The target is a lipocalin-like domain-containing protein from Chryseobacterium, and the sequence used here may be just one domain of it.

Target sequence: MKKLLFTVFTVLSFIGCSNHDDENTQTTSNPVTTQYFHPPTWIQGKWQKDGTSLYKFTNDDFYTIAGSIETSYKSILQQGASLGATSSVPETISETVYEFTIKSGSTNAEYKFKKINSTKIEWVNYPYASTVGAFYLTKQ

Starting minibinder: MFFFFFFFFFFFEFKKKKKKKKKKILEEIKKEIKEEIDELKKFLGSISSGGGGKDSSPELFNFLLKLRRKFHEYLAVKVAIN

Structure prediction before any mutation:
Amino acid sequence: MKKLLFTVFTVLSFIGCSNHDDENTQTTSNPVTTQYFHPPTWIQGKWQKDGTSLYKFTNDDFYTIAGSIETSYKSILQQGASLGATSSVPETISETVYEFTIKSGSTNAEYKFKKINSTKIEWVNYPYASTVGAFYLTKQ
Amino acid sequence: MFFFFFFFFFFFEFKKKKKKKKKKILEEIKKEIKEEIDELKKFLGSISSGGGGKDSSPELFNFLLKLRRKFHEYLAVKVAIN
Repeated sequence: MKKLLFTVFTVLSFIGCSNHDDENTQTTSNPVTTQYFHPPTWIQGKWQKDGTSLYKFTNDDFYTIAGSIETSYKSILQQGASLGATSSVPETISETVYEFTIKSGSTNAEYKFKKINSTKIEWVNYPYASTVGAFYLTKQ
Repeated sequence: MFFFFFFFFFFFEFKKKKKKKKKKILEEIKKEIKEEIDELKKFLGSISSGGGGKDSSPELFNFLLKLRRKFHEYLAVKVAIN
């Protein structure tokens, strides 16, 4: 079991590590490169719970953090596009709510965050909030 | 003073019950991850026999994207109980 998880982790690293940057892309009628994420200023930064970083937002990207590894969803979705996947990230943005869904094939990964104050947000759709309580994150 | 002992005991029992719920949740997520890994193994087995199954790349990507989210969810829940 643990060896299988290790094997899957290696495969996941391949997707996250491999940067398929085609600098010599032929000129096409494609529009300007679509930006997936538009995080509002209030959510930009690194967010932690009890000393452990979990999420990061920039002006154009969403990251998940596991230990020292920060994984860019912009990069992942760009790599998916080069492999023929069709992905989108519909967003709802306000001064107090940032909600988005990462859509690709049958995957619909919803994330909803709410601003509590300048240094605190809630991960609103944390799956177990009704069972073990609300999930708060503090800005680093 | 006697009020303090009852409050401490009640608070301790509440924390114990909350910790047990979190362990059960973690086991549920582990089971879901195992099921997704089993589905991935079946998918990988099905594409290894086809001569030039190049259409499988987007489906594989979507599998790995889903699995990645579940793994990070597990870490996040684990942080919340530790």

The target's site spans strands (L54, T64, A109, F135), helices (L12, Y73, I76) and loops (Y126 to Y128). The binder meets it with two helices, chiefly the second. Substitutions are always in the binder, and each variant is made from and compared with the baseline, the best design so far. All structures and binding outcomes here are model predictions, with nothing measured experimentally.

## Variant 1

The substitutions are I29->F and I37->V in the first helix, and S57->I and N62->L in the second. The old residues touch target Y128, L4, L83 and S104, respectively, with N62 forming a hydrogen bond.

The modelled interaction gets much weaker. The new side chains keep those partners, but L62 cannot hydrogen-bond to S104, and binder P58 and F61 lose target A85 and L77. Losing the polar contact may contribute, though nothing isolates it.

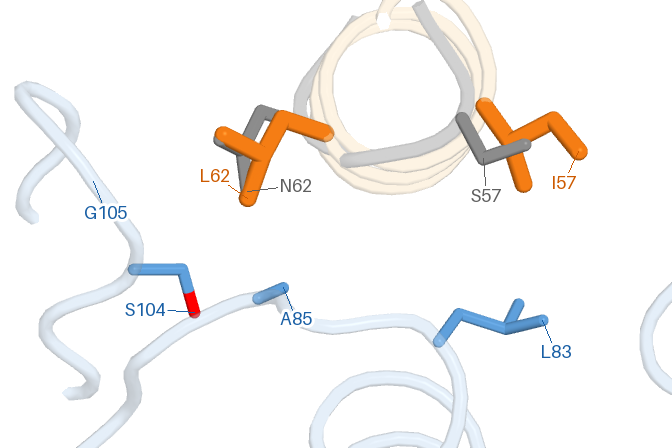
N62->L and S57->I near target S104 and L83, with old side chains gray, new ones orange and target residues blue. Only one of the repeated predictions is pictured each time, with dashes for its possible hydrogen bonds; a bond that most other predictions lack is treated as absent in the text.

## Variant 2

L65->I, A76->V and A80->F all fall in the second helix. L65 rests on target Y73, A76 on L54, W123 and F135, and A80 on K49 and F135.

The set is predicted to be severely damaging, and no reliable complex emerges. Enlarging both alanines may crowd the target's strands, but there are no contacts to check this against.

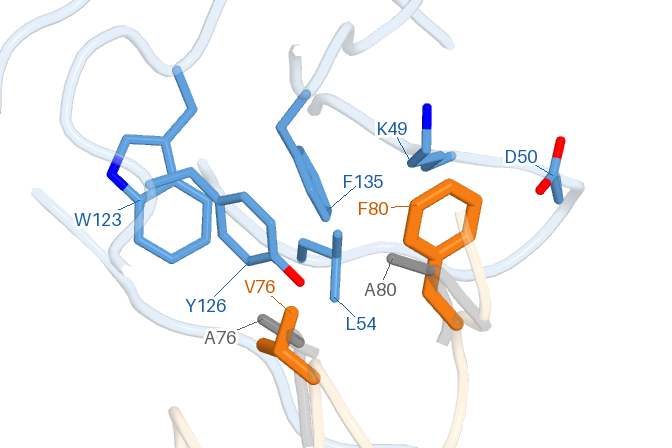
A76->V and A80->F with target K49, L54, W123 and F135.

## Variant 3

This variant combines K41->Y, L64->Y, K66->S and A80->V. The lysines only graze target L4 and T107. L64 contacts target V11, L12 and I15, and A80 contacts K49 and F135.

Here the modelled interaction weakens. Y41 settles against target L4, Y64 lies on L12 and I76, and V80 adds V132, while S66 makes no lasting contact and binder L65 leaves target Y73. Extra bulk at position 80 is again a possible cause.

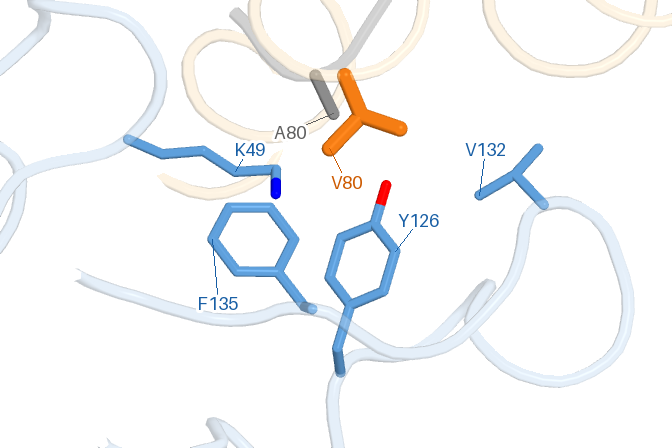
A80->V among target K49, Y126, V132 and F135.

## Variant 4

K21->R and I25->N alter the first helix, where both old residues touch target T131 and I25 also touches Y128.

The pair is predicted to be damaging. R21 hydrogen-bonds to the backbone of target T131, while N25 retains only Y128. The new bond may not repay the loss of isoleucine's nonpolar packing.

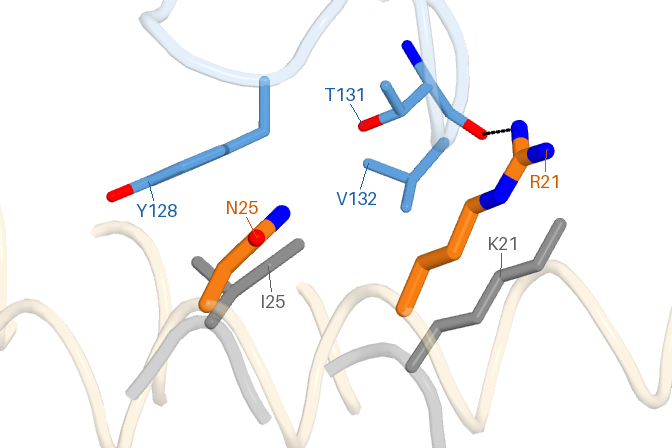
I25->N and K21->R beside target Y128, T131 and V132.

## Variant 5

K34->L changes a residue with no stable target contact. H72->L replaces one that lies against target L54, Y55 and T64 and hydrogen-bonds to the backbone of L54 and I65.

Both are predicted to be tolerated, and the baseline stays. L34 remains free, and L72 keeps only target T64. New hydrogen bonds from binder N62 to target T107 and from binder R68 to target Y73 may offset the loss.

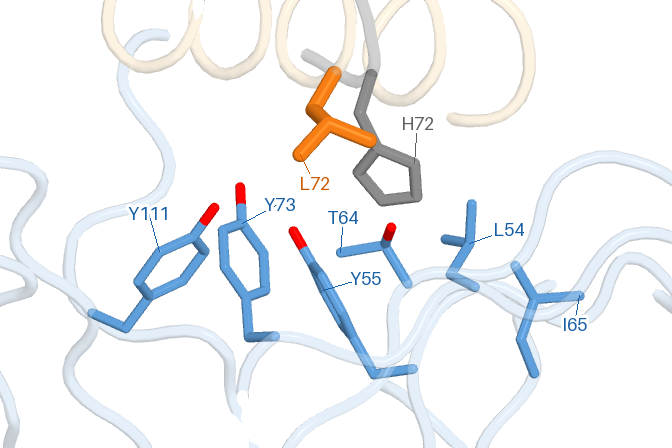
H72->L with target L54, Y55, T64 and I65.

## Variant 6

K41->I, F61->I, E73->Q and V79->K are made together. K41 brushes target L4, F61 covers I76, L77, G80 and A85, E73 touches P127, and V79 touches K49 and T52.

The prediction is heavily damaging, with no dependable placement of the binder. A short, branched isoleucine may cover the target helix poorly, and K79 would bring a positive charge beside target K49. Neither explanation is tested alone.

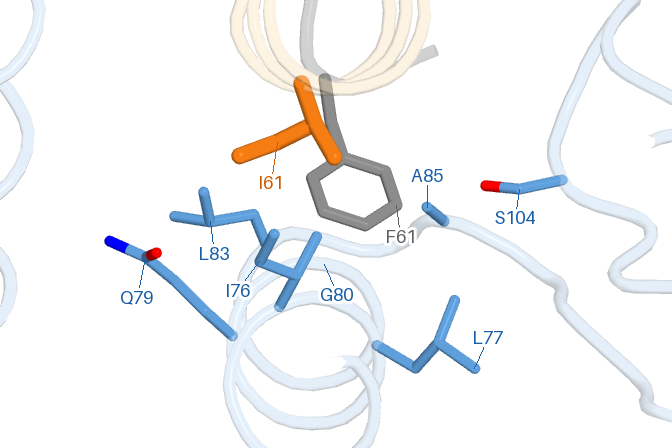
F61->I near target I76, L77, G80 and A85.

## Variant 7

I37->L accompanies R68->N and R69->N. I37 touches target L4. R68 hydrogen-bonds to target T64 and T71 and lies along I76, while R69 rests on A109 and bonds to the E110 backbone.

The modelled interaction gets weaker. L37 keeps target L4, both asparagines hydrogen-bond to target Y73, and N68 touches L12. They appear too short to reach the arginines' former partners.

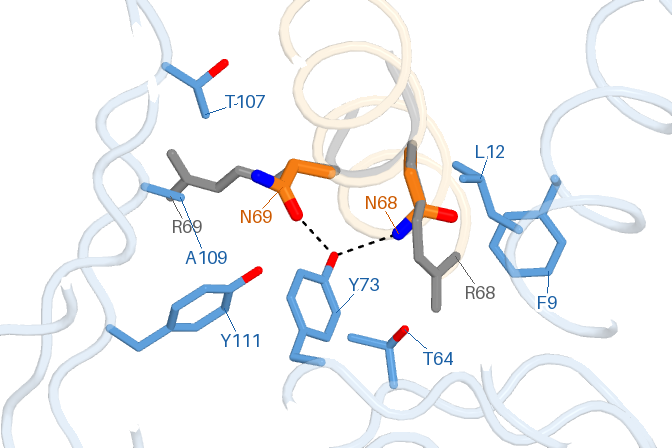
R68->N and R69->N with target L12, T64, Y73 and A109.

## Variant 8

R68->H replaces the arginine that contacts target T64, T71 and I76, and L75->M replaces a leucine on target A66.

The modelled interaction is essentially unchanged, so neither is kept. H68 retains the hydrogen bond to target T64 and sits against F9, L12, T71 and Y73, while M75 stays on A66. A polar ring seems able to stand in for arginine in this mixed polar and nonpolar patch.

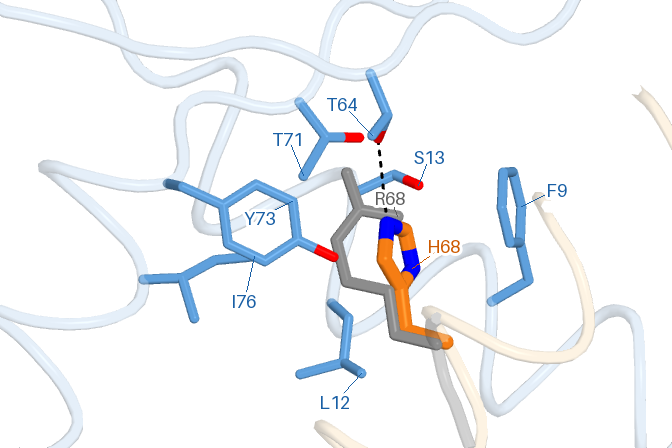
R68->H among target F9, L12, T64, T71 and Y73.

## Variant 9

The substitutions are N62->R, L64->Y and L75->H. N62 hydrogen-bonds to target S104, L64 touches V11, L12 and I15, and L75 touches A66.

This combination is predicted to be advantageous and becomes the baseline. R62 bonds to both the side chain and backbone of target S104 and reaches G105. Y64 lies on target L12 and I76, and H75 keeps A66. Arginine's longer polar reach is a plausible reason. L64->Y also appeared in the weaker variant 3, so its own effect is unclear.

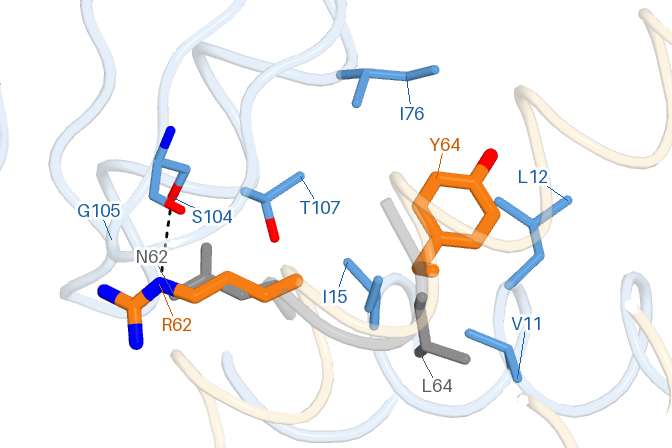
N62->R and L64->Y with target S104, G105, L12 and I76.

## Variant 10

F3->N and F8->M change phenylalanines near the binder's N-terminus, neither in regular contact with the target.

They are predicted to be tolerated, leaving the baseline as it is. The new residues also stay off the target, which probably explains the lack of effect.

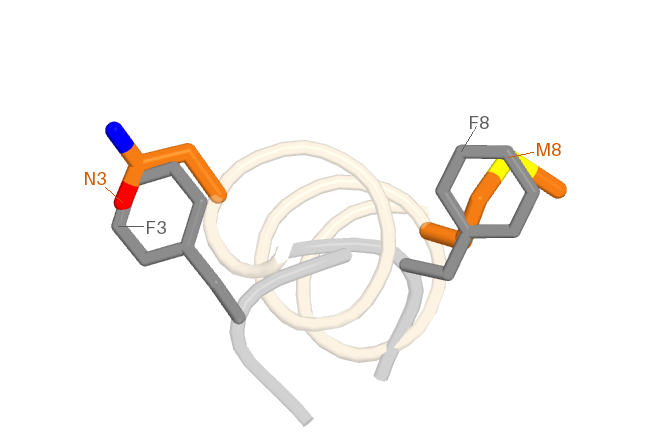
F3->N and F8->M, with the old binder laid onto the new pose and no target residue close enough to draw.

## Variant 11

L40->D changes a first-helix residue with no persistent target contact. A80->Y changes the alanine against target K49 and F135.

The modelled interaction weakens sharply. Y80 keeps both partners and adds backbone hydrogen bonds to target V132, G133 and A134, yet binder K21 and I25 lose target V132 and Y128. The large ring may displace the first helix, or D40, still off the target, may disturb the binder's own packing. More contacts at one position do not guarantee a better design.

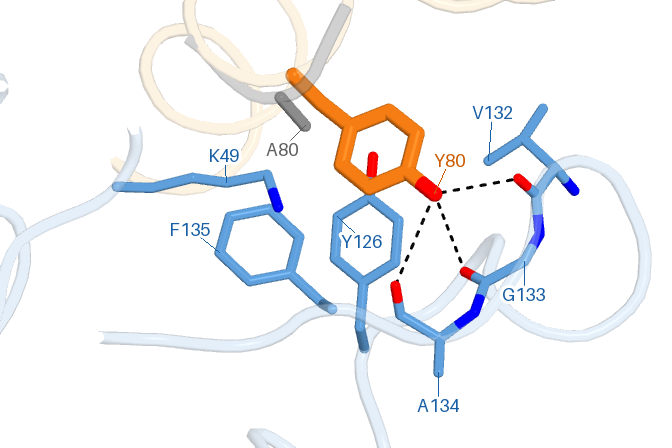
A80->Y beside target K49, V132, G133, A134 and F135.

## Variant 12

S57->Q is paired with R69->F. S57 touches target L83, and R69 lies on A109 and hydrogen-bonds to the E110 backbone.

The modelled interaction gets stronger, and both substitutions enter the baseline. Q57 keeps target L83. F69 gives up the hydrogen bond but nestles among target Y73, I102 and A109, and binder L65 regains target Y73. This largely nonpolar patch probably suits a phenyl ring better than a charged group, although Q57 may contribute.

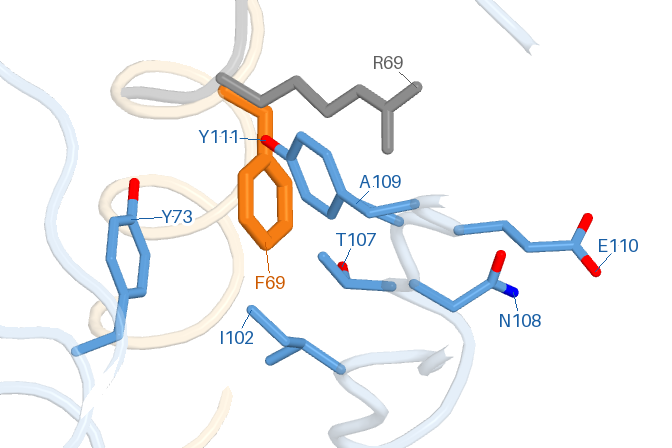
R69->F among target Y73, I102, A109 and Y111.

## Variant 13

G51->P alters the binder's connecting loop, which has no stable hold on the target. P58->V alters a residue on target G84 and A85.

The predicted effect is neutral, and neither is carried forward. P51 stays free and V58 keeps the same partners, suggesting that either compact nonpolar side chain serves at position 58.

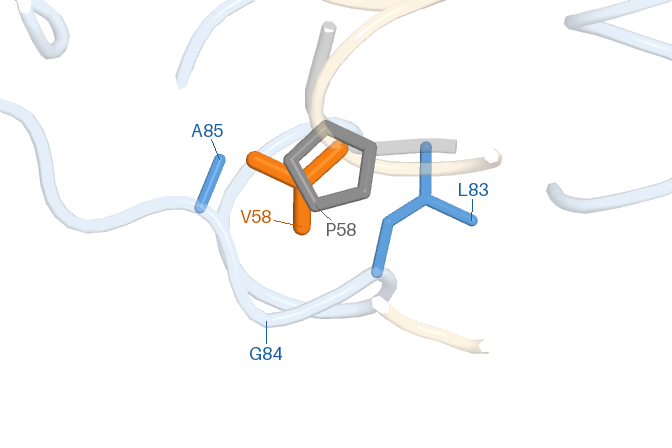
P58->V next to target L83, G84 and A85.

## Variant 14

This variant carries F12->I, K21->P, E73->K and V77->T. Binder F12 has no regular target contact, and K21 touches target V132. E73 lies on target P127 and Y128, hydrogen-bonding to the latter, while V77 lies on Y126 and Y128.

The set is predicted to be advantageous and forms the new baseline. I12 and P21 are off the target, and K73 keeps the packing without the bond. T77 hydrogen-bonds to target Y126, and binder I25, F69 and A76 pick up target T131, Y111 and L54. Threonine offers valine's shape plus a hydroxyl, which may suit the tyrosine, but the credit cannot be divided.

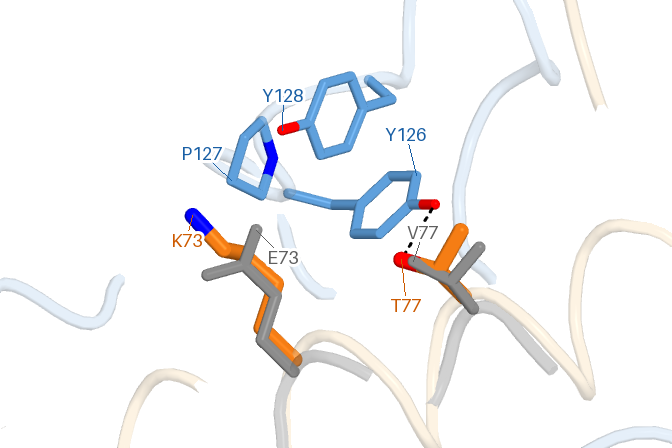
E73->K and V77->T against target Y126, P127 and Y128.

## Variant 15

I29->N, K41->E, Y64->H and F69->A are combined. I29 touches target Y128, and K41 skims target M1. Y64 contacts target F9, L12 and I76, while F69 contacts Y73, I102, A109 and Y111.

The modelled interaction becomes far weaker, and no trustworthy arrangement is found. Removing nonpolar surface at positions 29, 64 and 69 together is a likely cause.

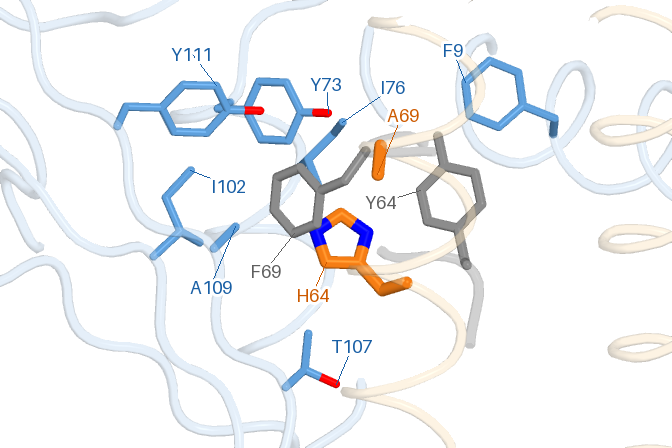
Y64->H and F69->A, laid onto the earlier design's pose, with target F9, Y73, I76, I102 and Y111.

## Variant 16

F61->M, Y64->R, R68->E and F69->L run along the second helix. F61 covers target I76, L77, G80 and A85, and Y64 touches F9, L12 and I76. R68 bonds to target T71, and F69 sits among Y73, I102, A109 and Y111.

Together they are predicted to be tolerated, and the baseline holds. M61 shifts to target Q79, G80 and L83, and R64 keeps L12 and I76. E68 still bonds to target T71, while L69 keeps Y73 and Y111. Each replacement seems to have enough length or nonpolar surface to do a similar job.

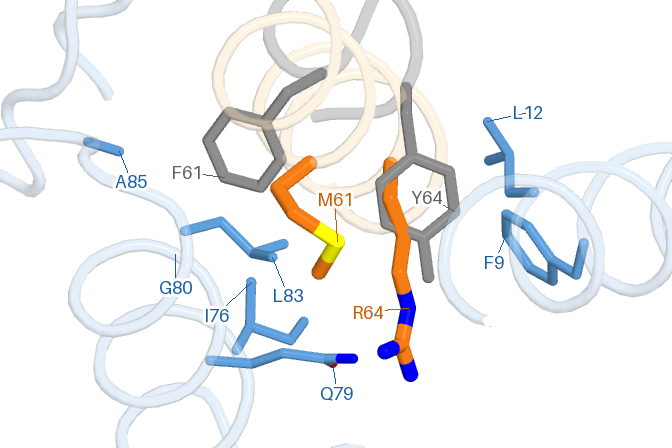
F61->M and Y64->R with target L12, I76, Q79, G80 and L83.

## Variant 17

M1->L and F3->N change the binder's N-terminus, where neither residue holds on to the target.

The modelled interaction stays about level, and the baseline is retained. As in variant 10, the new residues remain outside the interface.

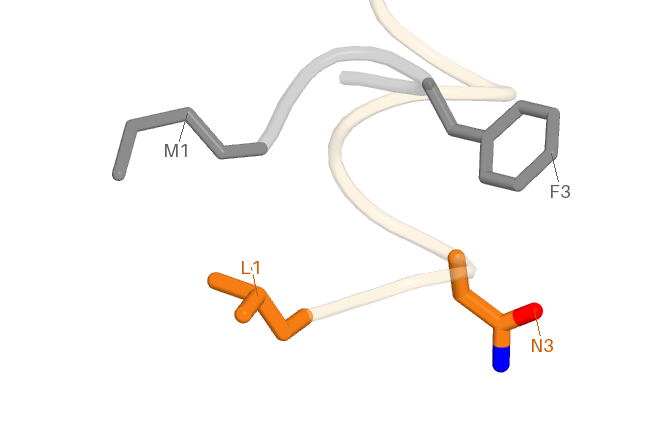
F3->N and M1->L, with the old binder laid onto the new pose and no target residue near enough to show.

## Variant 18

M1->L is paired with L60->I in the second helix. Neither position has a lasting target contact.

Both are predicted to be tolerated, and neither is adopted. These conservative changes create no interface contact, consistent with the unchanged result.

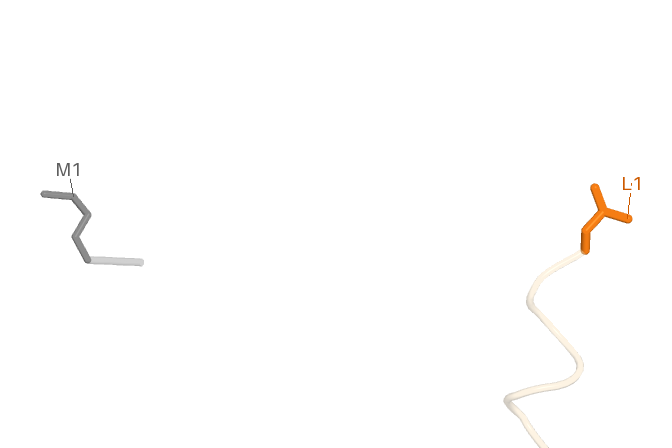
M1->L, with the old binder laid onto the new pose and no target residue within drawing range.

## What the predictions favor

The best design is variant 14, which also carries the substitutions of variants 9 and 12. Its interface is confidently modelled, and its predicted binding is far better than that of the start.

Final minibinder: MFFFFFFFFFFIEFKKKKKKPKKKILEEIKKEIKEEIDELKKFLGSISSGGGGKDSQPELFRFYLKLRFKFHKYHATKVAIN

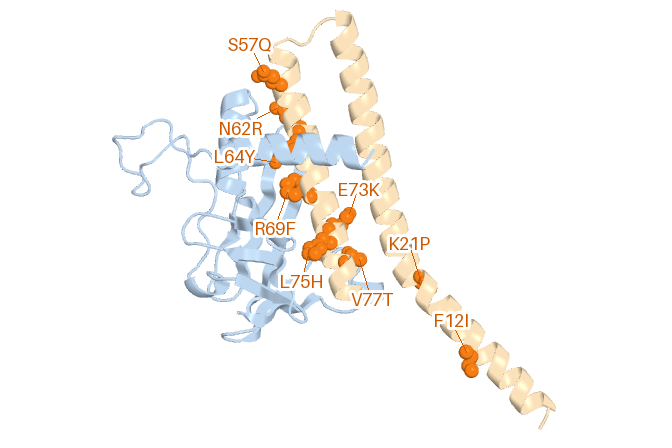
The final complex, with the target pale blue, the binder pale orange and side chains that differ from the start as orange spheres.

The binder's second helix carries most of the interface. The predictions favor sizeable nonpolar side chains at position 61, against the target helix around G80, and at 69, against target Y73 and Y111. Phenylalanine serves at both, with methionine and leucine, respectively, tolerated. Position 64 accepts leucine, tyrosine or arginine against target L12. In the first helix, isoleucines at 25 and 29 cover target Y128.

The favored polar residues are arginine at 62, reaching target S104, and threonine at 77, bonding to target Y126. Position 68 accepts arginine, histidine or glutamate near target T71. Binder H72 bonds to the target's backbone, though leucine is tolerated there.

Positions 76 and 80 appear best left as alanine against target F135, since every variant enlarging either is predicted to bind more weakly. The predictions also disfavor variants that shorten 69 to alanine or asparagine, put asparagine at 25, 29 or 68, or place lysine at 79 beside target K49. Because substitutions always came in groups, these preferences are inferences rather than isolated effects.